The target was a HEPN domain-containing protein from Bacteria division TA06, and the sequence used may represent just one domain of it.

Target sequence: MKIAQILTAHGLDWAHNLAYNSMLQSCLALMQVHGYRTRGPERHKTAIMFAQSVLGEAWKSRLKRLDRIRRRRHRAVYEVAGLVSEQEATDSISLAIEFSSEILR

The binder was a nanobody (VHH) of 117 residues. Both chains are numbered sequentially, without an antibody numbering scheme.

Starting sequence: EVQLVESGGGLVQTGGSLRLSCTASGSIADLPALGWYRQVPGTQYELVAGIFFNGIAEYEDSVKGRFTISRDNAKNTLYLQMNSLKPEDTGMYYCAGWSLRERKLSWGQGTQVTVSS

Predicted complex (target, then binder):
């Protein structure tokens, strides 16, 4: 595998992961604004469920997409470079922009 | 096509500091995800740090507390502040950016960081 191909595969994975982590931090911030904190190995799941419980219908689809990404990460399917496509990385980044811009409005 | 250019690498003693800079041919505001990769001789490429356009950052565990990633859209520059450098930080450091518009990852040619004992 050429160096350019290796860097590209790792780049798709990290862009996807960075977008995902940004969305999780938005959900955690939402919890803190409502006076709650979470800890432990399930804290990400709890943060998404909290957001689902306090946000309205306009957020239902976006939070479902975020939870799907969370569940996929638990399967260790991202250990191999190239499992994240260009489309998946683009979709994740676009979704994360929506979260960053809109979740606390 | 976005082009990225790194600078700020060099030779430094253990415990020293370096600040890497990365500029883009366009605006880094159009790159919602930016980051730094490195290759330590004889190892795989690894993400050192990444930053999203809203300021959310992530770090590889071995650099947490020592390295700080930041972006300054007004100066069109991505930075990596590296403090408390160790010989194991020696490697080639690459700036990388994801263009949402082009749906493409770009990176530079790298800048060498060498930490002597």
């Amino acid at each position: 595998m050429k160096i350019a191909q290796i860097l590209t595969a790792h780049g798709l994975d990290w862009a996807h992961n960075l977008a995902y982590n940004s969305m999780l931090q938005s959900c955690l911030a939402l919890m803190q604004v409502h006076g709650y904190r979470t800890r432990g190995p399930e804290r990400h799941k709890t943060a998404i469920m909290f957001a689902q419980s306090v946000l309205g219908e306009a957020w239902k689809s976006r939070l479902k997409r975020l939870d799907r990404i969370r569940r996929r990460r638990h399967r260790a399917v991202y250990e191999v470079a190239g499992l994240v496509s260009e489309q998946e990385a683009t979709d994740s980044i676009s979704l994360a922009i929506e979260f960053s811009s809109e979740i606390l409005r | 096509e976005v082009q990225l250019v790194e600078s700020g690498g060099g030779l430094v003693q253990t415990g020293g500091s370096l600040r890497l800079s990365c500029t883009a041919s366009g605006s880094i505001a159009d790159l919602p995800a930016l980051g730094w990769y490195r290759q330590v001789p004889g190892t795989q490429y690894e993400l050192v740090a990444g930053i999203f356009f809203n300021g959310i950052a992530e770090y590889e565990d071995s650099v947490k507390g020592r390295f700080t990633i930041s972006r300054d859209n007004a100066k069109n520059t991505l930075y990596l502040q590296m403090n408390s450098l160790k010989p194991e930080d020696t490697g080639m450091y690459y700036c990388a950016g994801w263009s949402l518009r082009e749906r493409k990852l770009s990176w530079g040619q790298g800048t060498q960081v060498t930490v002597s004992s």

The site lay on helices spanning target residues I3 to Q25 and E86 to S101. It mixed hydrophobic side chains, including L7, W14, L18, I93 and I97, with polar ones such as N21, S22, T90 and S100. The starting nanobody met this surface with its three CDR loops and part of its framework.

Nothing here was measured: the structures and the effects on binding came from a structure prediction model and are best read as plausible estimates. Each design was made from, and compared with, the best one up to that point, called the parent.

## Design 1: G50N

G50, in CDR2, only grazed target W14 and L18. Replacing it with asparagine left predicted binding about the same. N50 packed against both residues, suggesting room for a modest side chain but little reward for filling it. The mutation was not kept.

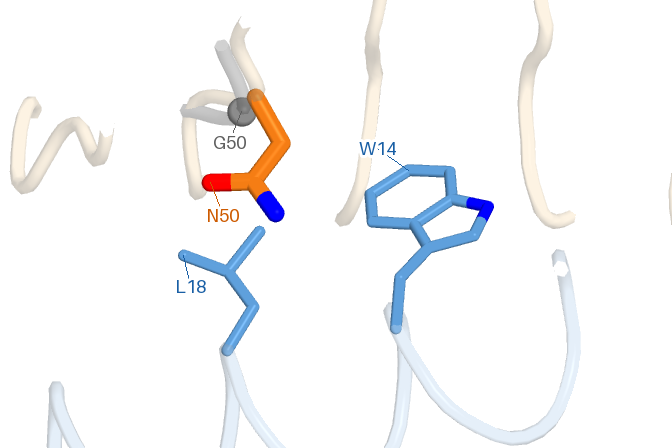
G50N beside target W14 and L18, with the old side chain gray, the new one orange and target residues blue, as in all close-ups. Throughout, dashed lines are the polar contacts of just the one model drawn; only those that persist from model to model count as bonds in the text.

## Design 2: I56L

Leucine replaced I56, a CDR2 residue resting against target S22 and Q25. Predicted binding was essentially unchanged, and the parent stayed. L56 lay against target L18, N21 and S22, so a differently branched hydrocarbon apparently traded one set of contacts for an equivalent one.

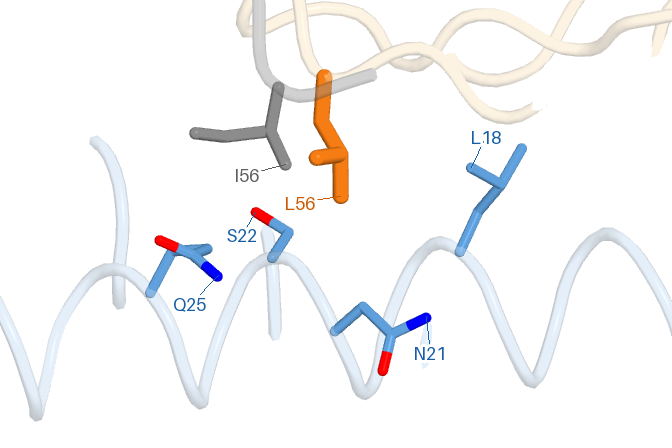
I56L with target L18, N21, S22 and Q25.

## Design 3: R103G

In CDR3, R103 leaned on target T90, and mutation to glycine removed its side chain. This was predicted neither to strengthen nor to weaken binding appreciably. G103 only brushed target E86 and T90, which suggested that the arginine's contact was worth little. The parent was retained.

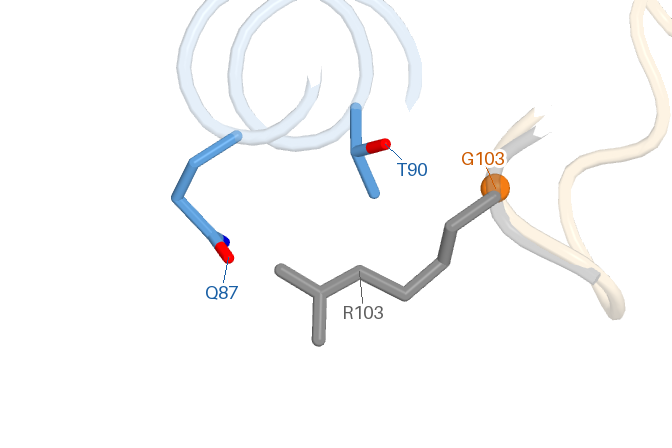
R103G near target Q87 and T90.

## Design 4: F52K/L105Y

F52 in CDR2 sat among target L18, A19, S22, I93 and A96, while L105 in CDR3 touched target G11 and W14. With lysine and tyrosine in their places, predicted binding was far weaker, and the pair was dropped.

The nanobody could no longer be placed reliably, leaving no new contacts to interpret. Burying a charge in a mostly hydrophobic patch was a plausible cost, but the tyrosine could also have contributed.

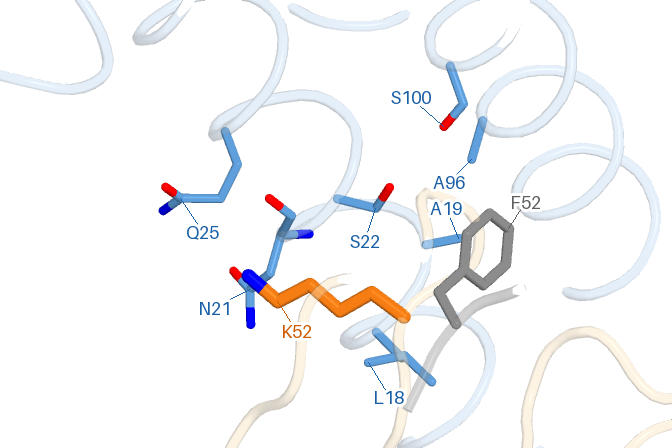
F52K, laid onto the parent's pose, with target L18, A19, S22 and A96 among the residues shown.

## Design 5: F52T/L105Y

This time threonine replaced F52 in the patch around target L18 and I93, again with tyrosine replacing L105 beside target G11 and W14. The combination was predicted to weaken binding and was not kept.

The binding geometry was again uncertain. Threonine is uncharged but probably too small to cover what the phenyl ring had covered. Because both designs included L105Y, neither isolated the effect of losing F52.

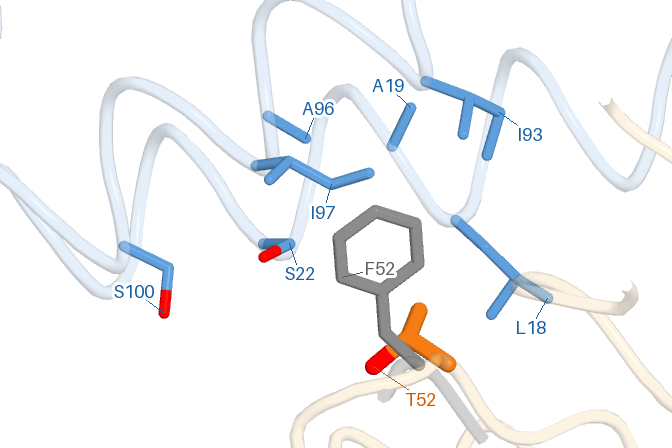
F52T amid target L18, A19, S22, I93 and A96.

## Design 6: L100D

Binder L100, in CDR3, made only glancing contact with target T90, I93, S94 and I97. Aspartate here made no clear difference to predicted binding, so the parent stood. D100 skimmed target T90, I93 and S94, and binder Y37 lost its packing against target W14. A position so loosely engaged could presumably leave a charge exposed to water.

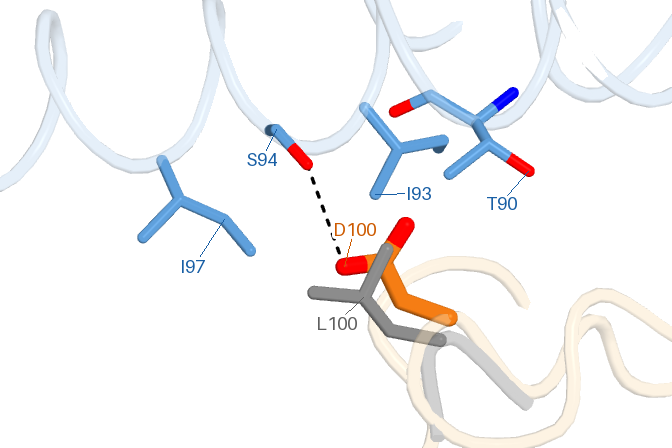
L100D facing target T90, I93, S94 and I97.

## Design 7: I51L

I51 in CDR2, which scarcely reached target L18, became leucine. Predicted binding held level. L51 was just as marginal a neighbor of target L18, consistent with a conservative swap at a position contributing little to the interface. It was not carried forward.

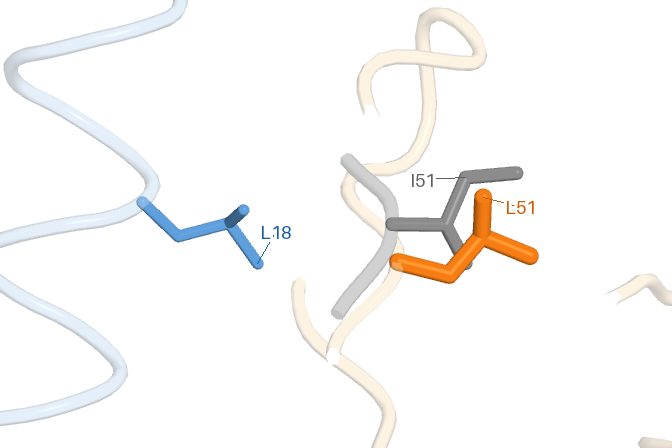
I51L and target L18.

## Design 8: P32L

P32 in CDR1 packed against target I93. Mutating it to leucine was predicted to weaken binding greatly, and proline stayed. No dependable model of the complex emerged. Proline is compact and restricts the backbone, so leucine may have crowded the target or loosened the loop's shape.

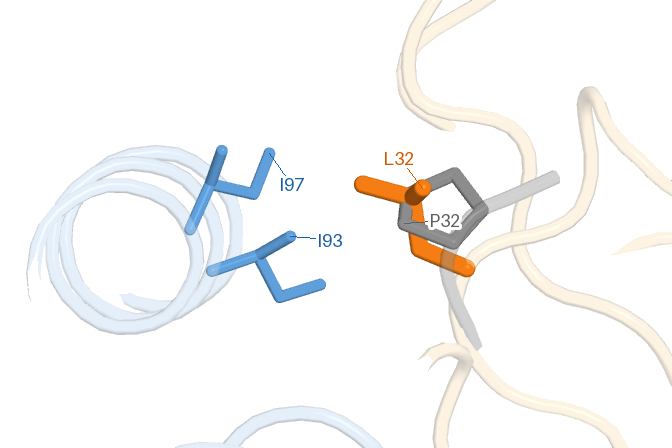
P32L next to target I93 and I97.

## Design 9: I56H

Histidine replaced I56, the CDR2 residue touching target S22 and Q25. Predicted binding was stronger, and this design became the parent.

H56 packed against target N21 and S22. A polar ring may suit these amide and hydroxyl groups better than a hydrocarbon does, which would also explain why leucine had reached target N21 without benefit. No new hydrogen bond appeared to support that reading, however.

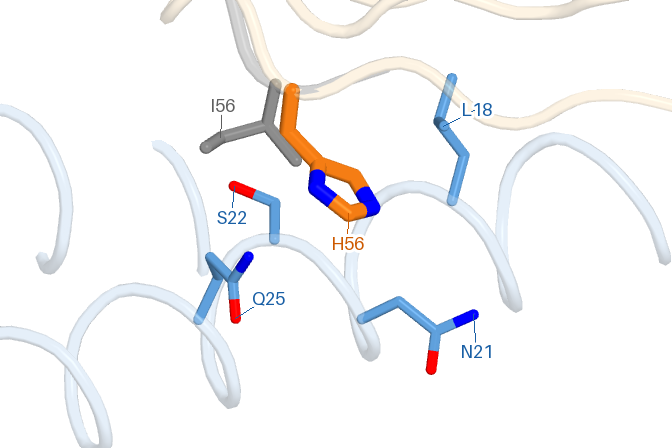
I56H with target L18, N21, S22 and Q25.

## Design 10: L100D

In the parent carrying H56, binder L100 rested against target I97. Changing it to aspartate made predicted binding weaker, so leucine was kept.

D100 formed a hydrogen bond to target S94, and binder W98 gained contact with target A15. These gains apparently did not repay the lost hydrophobic packing and the cost of drawing a carboxylate partly out of water. The same mutation had been neutral when leucine was only loosely engaged, showing how an outcome can depend on the parent.

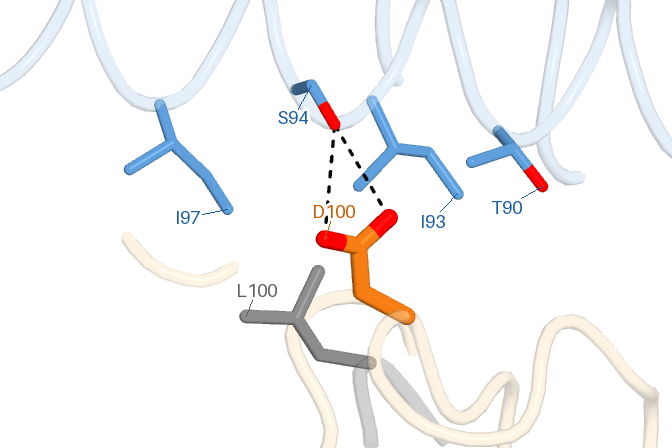
L100D in the H56 background, with target T90, I93, S94 and I97.

## Design 11: E58D

E58 in CDR2 lay against target L18 and N21 and hydrogen-bonded to the latter. Shortening it to aspartate had little effect on predicted binding. D58 preserved all these interactions, so either side-chain length seemed able to deliver the carboxylate. The parent kept E58.

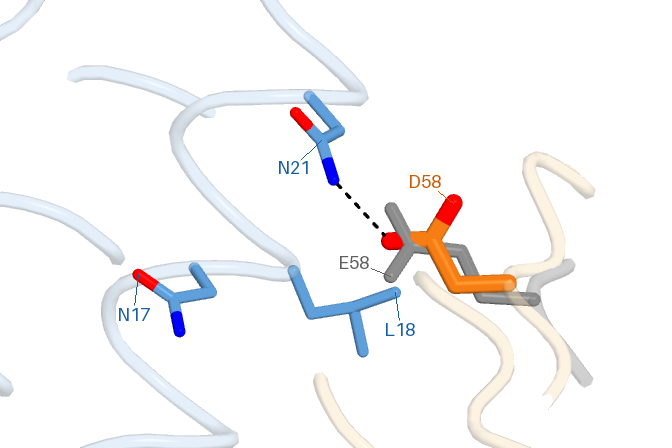
E58D beside target N17, L18 and N21.

## Design 12: A33R/N54D

A33 in CDR1 touched target W14, while N54 in CDR2 hydrogen-bonded to target S22 and S100 and packed against the latter. Introducing arginine and aspartate, respectively, was predicted to weaken binding sharply, and both were discarded.

The modelled arrangement was too uncertain to give contacts. Arginine may have been too large beside the tryptophan, or aspartate may have placed a charge in a confined spot, but their effects could not be separated.

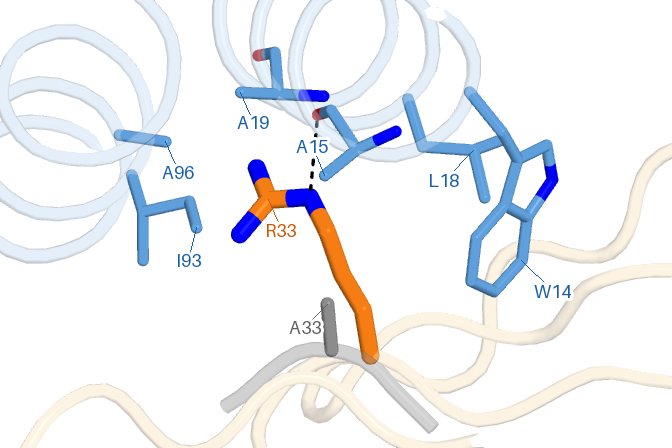
A33R with target W14, A15, L18, A19, I93 and A96.

## Design 13: F52G/L100A

Glycine replaced F52, which bridged the target helices bearing L18 and I93, and alanine replaced binder L100, which touched target I97. Predicted binding was much weaker, and the parent stayed.

No trustworthy pose was obtained. Both mutations removed hydrophobic surface, and glycine may also have made CDR2 more flexible. The result fitted an important role for F52 without proving it.

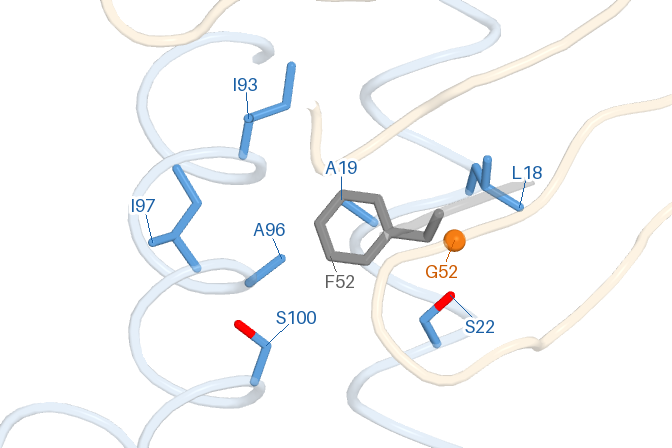
F52G amid target L18, A19, S22, I93 and A96.

## Design 14: G50H/N54V

Within CDR2, histidine replaced G50, which lightly touched target W14 and L18, and valine replaced N54, the hydrogen-bond partner of target S22 and S100. Together they made predicted binding far weaker and were not kept.

The complex could not be modelled with confidence. Histidine might have overfilled the space that had accepted asparagine, while valine's branched side chain could not form the hydrogen bonds and might have fitted poorly.

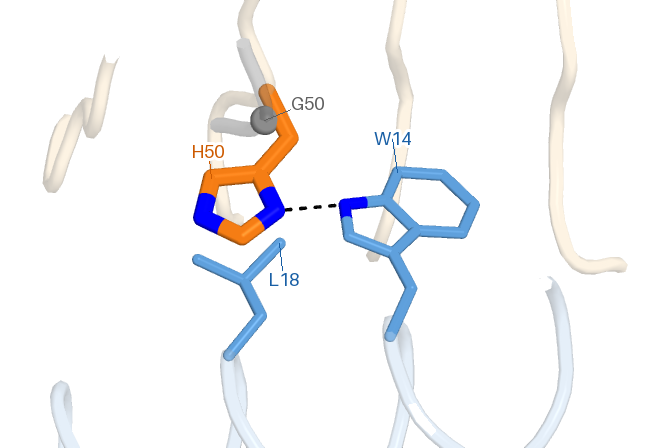
G50H beside target W14 and L18.

## Design 15: R103K

R103, the CDR3 residue lying on target T90, became lysine. Predicted binding was comparable to that of the parent, which was retained. K103 kept both the positive charge and the contact, as might be expected of a conservative swap. Binder W107 also picked up target A4, with no evident benefit.

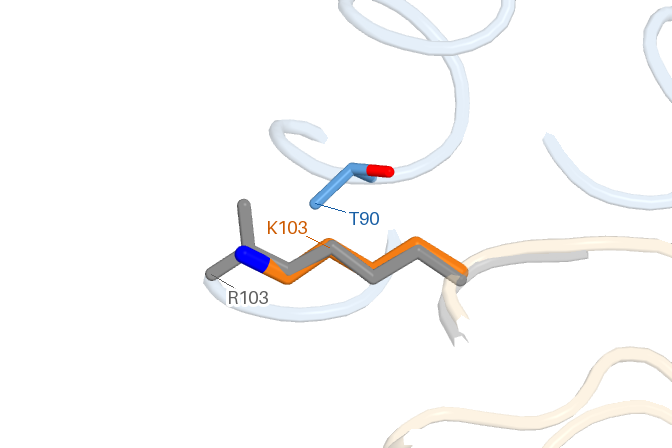
R103K and target T90.

## Design 16: G50Y

Tyrosine replaced G50, which had only slight contact with target W14 and L18. This single mutation was predicted to weaken binding severely, so glycine remained.

Y50 did pack against both target residues, but binder F52 lost target I93, and binder H56 lost target N21 and S22. The large ring probably acted as a wedge, making its own contacts at the expense of its CDR2 neighbors.

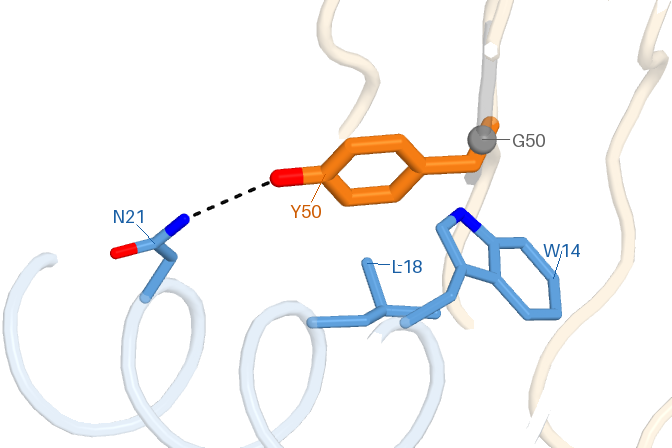
G50Y with target W14, L18 and N21.

## Design 17: F52L/E58A

F52 covered target L18, A19, S22, I93 and A96, and E58 touched target L18 and hydrogen-bonded to target N21. With leucine and alanine substituted, predicted binding was weaker, and the pair was set aside.

L52 packed only against target L18, which A58 hardly reached, and the bond to target N21 was gone. Binder N54 lost its hold on target S100, as did binder P32 on target I97. Binder F53 gained target A96, and binder L100 gained target T90 and I93. The interface seemed to shift around the smaller side chains without fully compensating, though neither mutation could be blamed alone.

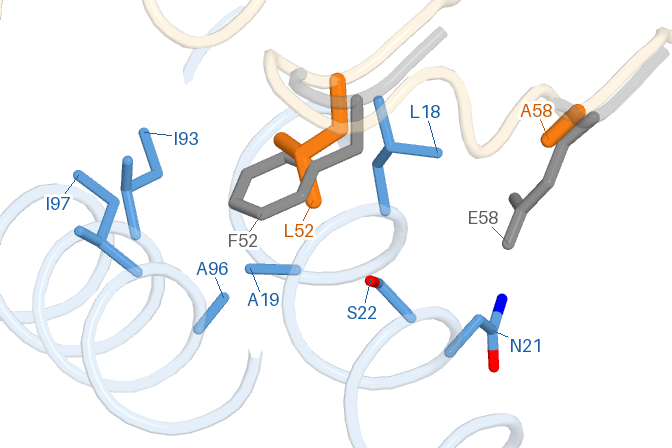
F52L/E58A with target L18, A19, N21, S22, I93, A96 and I97.

## Design 18: N54G

Mutation to glycine removed the side chain of N54, the CDR2 residue that hydrogen-bonded to target S22 and S100. The change was predicted to strengthen binding, and it joined I56H in the new parent.

G54 had no persistent contact with the target, but the backbone of binder F53 now hydrogen-bonded to target S100. Glycine's small size and backbone freedom may have let the loop settle against the helix. Aspartate and valine, each tried only alongside another mutation, would not have offered that freedom.

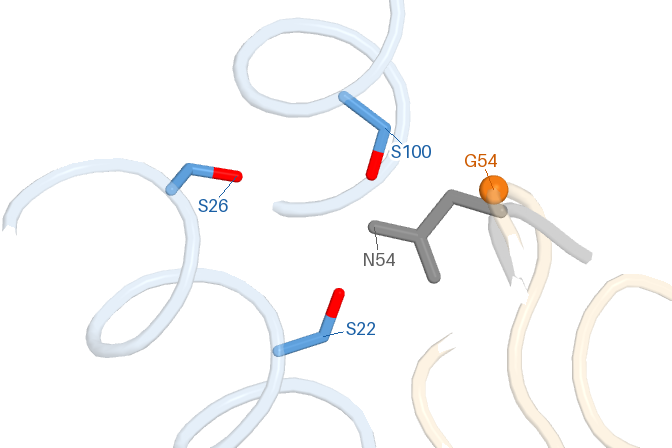
N54G near target S22, S26 and S100.

## Design 19: W98F/R103E

In CDR3, W98 lay against target L12, E86, A89, T90 and I93, and R103 against target T90. When they became phenylalanine and glutamate, predicted binding was stronger, and both mutations were kept.

F98 retained the tryptophan's contacts except target E86, and E103 still touched target T90. Binder L100 gained packing against target T90 and I93, and binder L105 against target T8. The smaller ring may have let CDR3 lie closer. Position 103 had been indifferent to glycine and lysine, but glutamate was never tried alone, so the gain belonged to the pair.

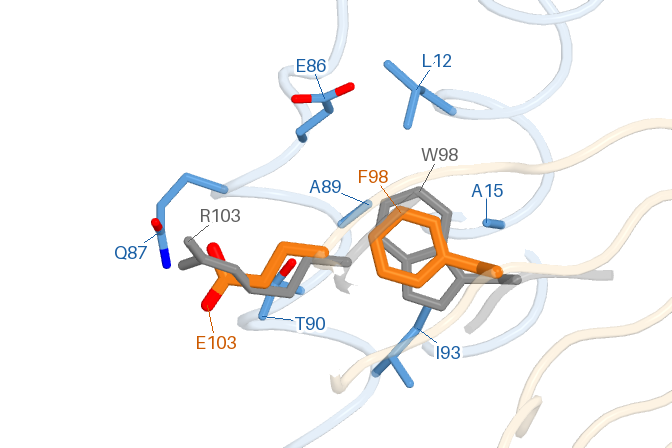
W98F/R103E with target L12, E86, A89, T90 and I93 among the residues shown.

## The final design and what the target favors

Design 19 was the best overall. It carried N54G/I56H/W98F/R103E, its interface was modelled with confidence, and its predicted binding was far stronger than that of the starting nanobody.

Final sequence: EVQLVESGGGLVQTGGSLRLSCTASGSIADLPALGWYRQVPGTQYELVAGIFFGGHAEYEDSVKGRFTISRDNAKNTLYLQMNSLKPEDTGMYYCAGFSLREEKLSWGQGTQVTVSS

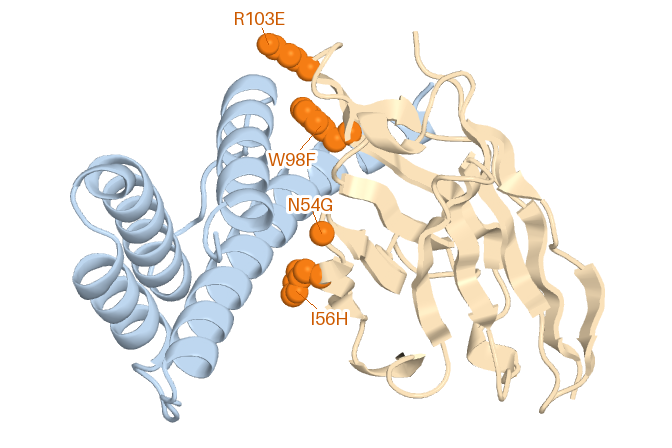
The whole final complex, with the target pale blue, the binder pale orange and side chains that differ from the start as orange spheres.

The predictions favored a hydrophobic center spanning the target helices. Binder F52 covered target L18, A19, S22, I93, A96 and I97, and every design replacing it had weaker predicted binding, although each also carried a second mutation. Around it, compact P32 met target I93 and I97, aromatic F53 met target I97 and S100, and F98 and L100 gathered around target T90 and I93. Binder framework residues Y37, Y45, L47, Y94 and W107 covered the target stretch from I3 to W14, with Y37 hydrogen-bonding to the backbone of target H10, but they were never varied.

Along the polar edge, the predictions favored histidine at binder position 56, facing target N21, S22 and Q25, and glycine at binder position 54. Either acidic residue served at binder position 58, and position 103 tolerated varied side chains.

The predictions argued against a bulky ring at binder position 50, leucine in place of P32, and aspartate at position 100 once its leucine was packed. Less directly, they discouraged shrinking or charging F52 and placing arginine at position 33. Overall, they favored closely fitting hydrophobic side chains in the center, polar ones at the rim, and small residues where CDR2 appeared to need room.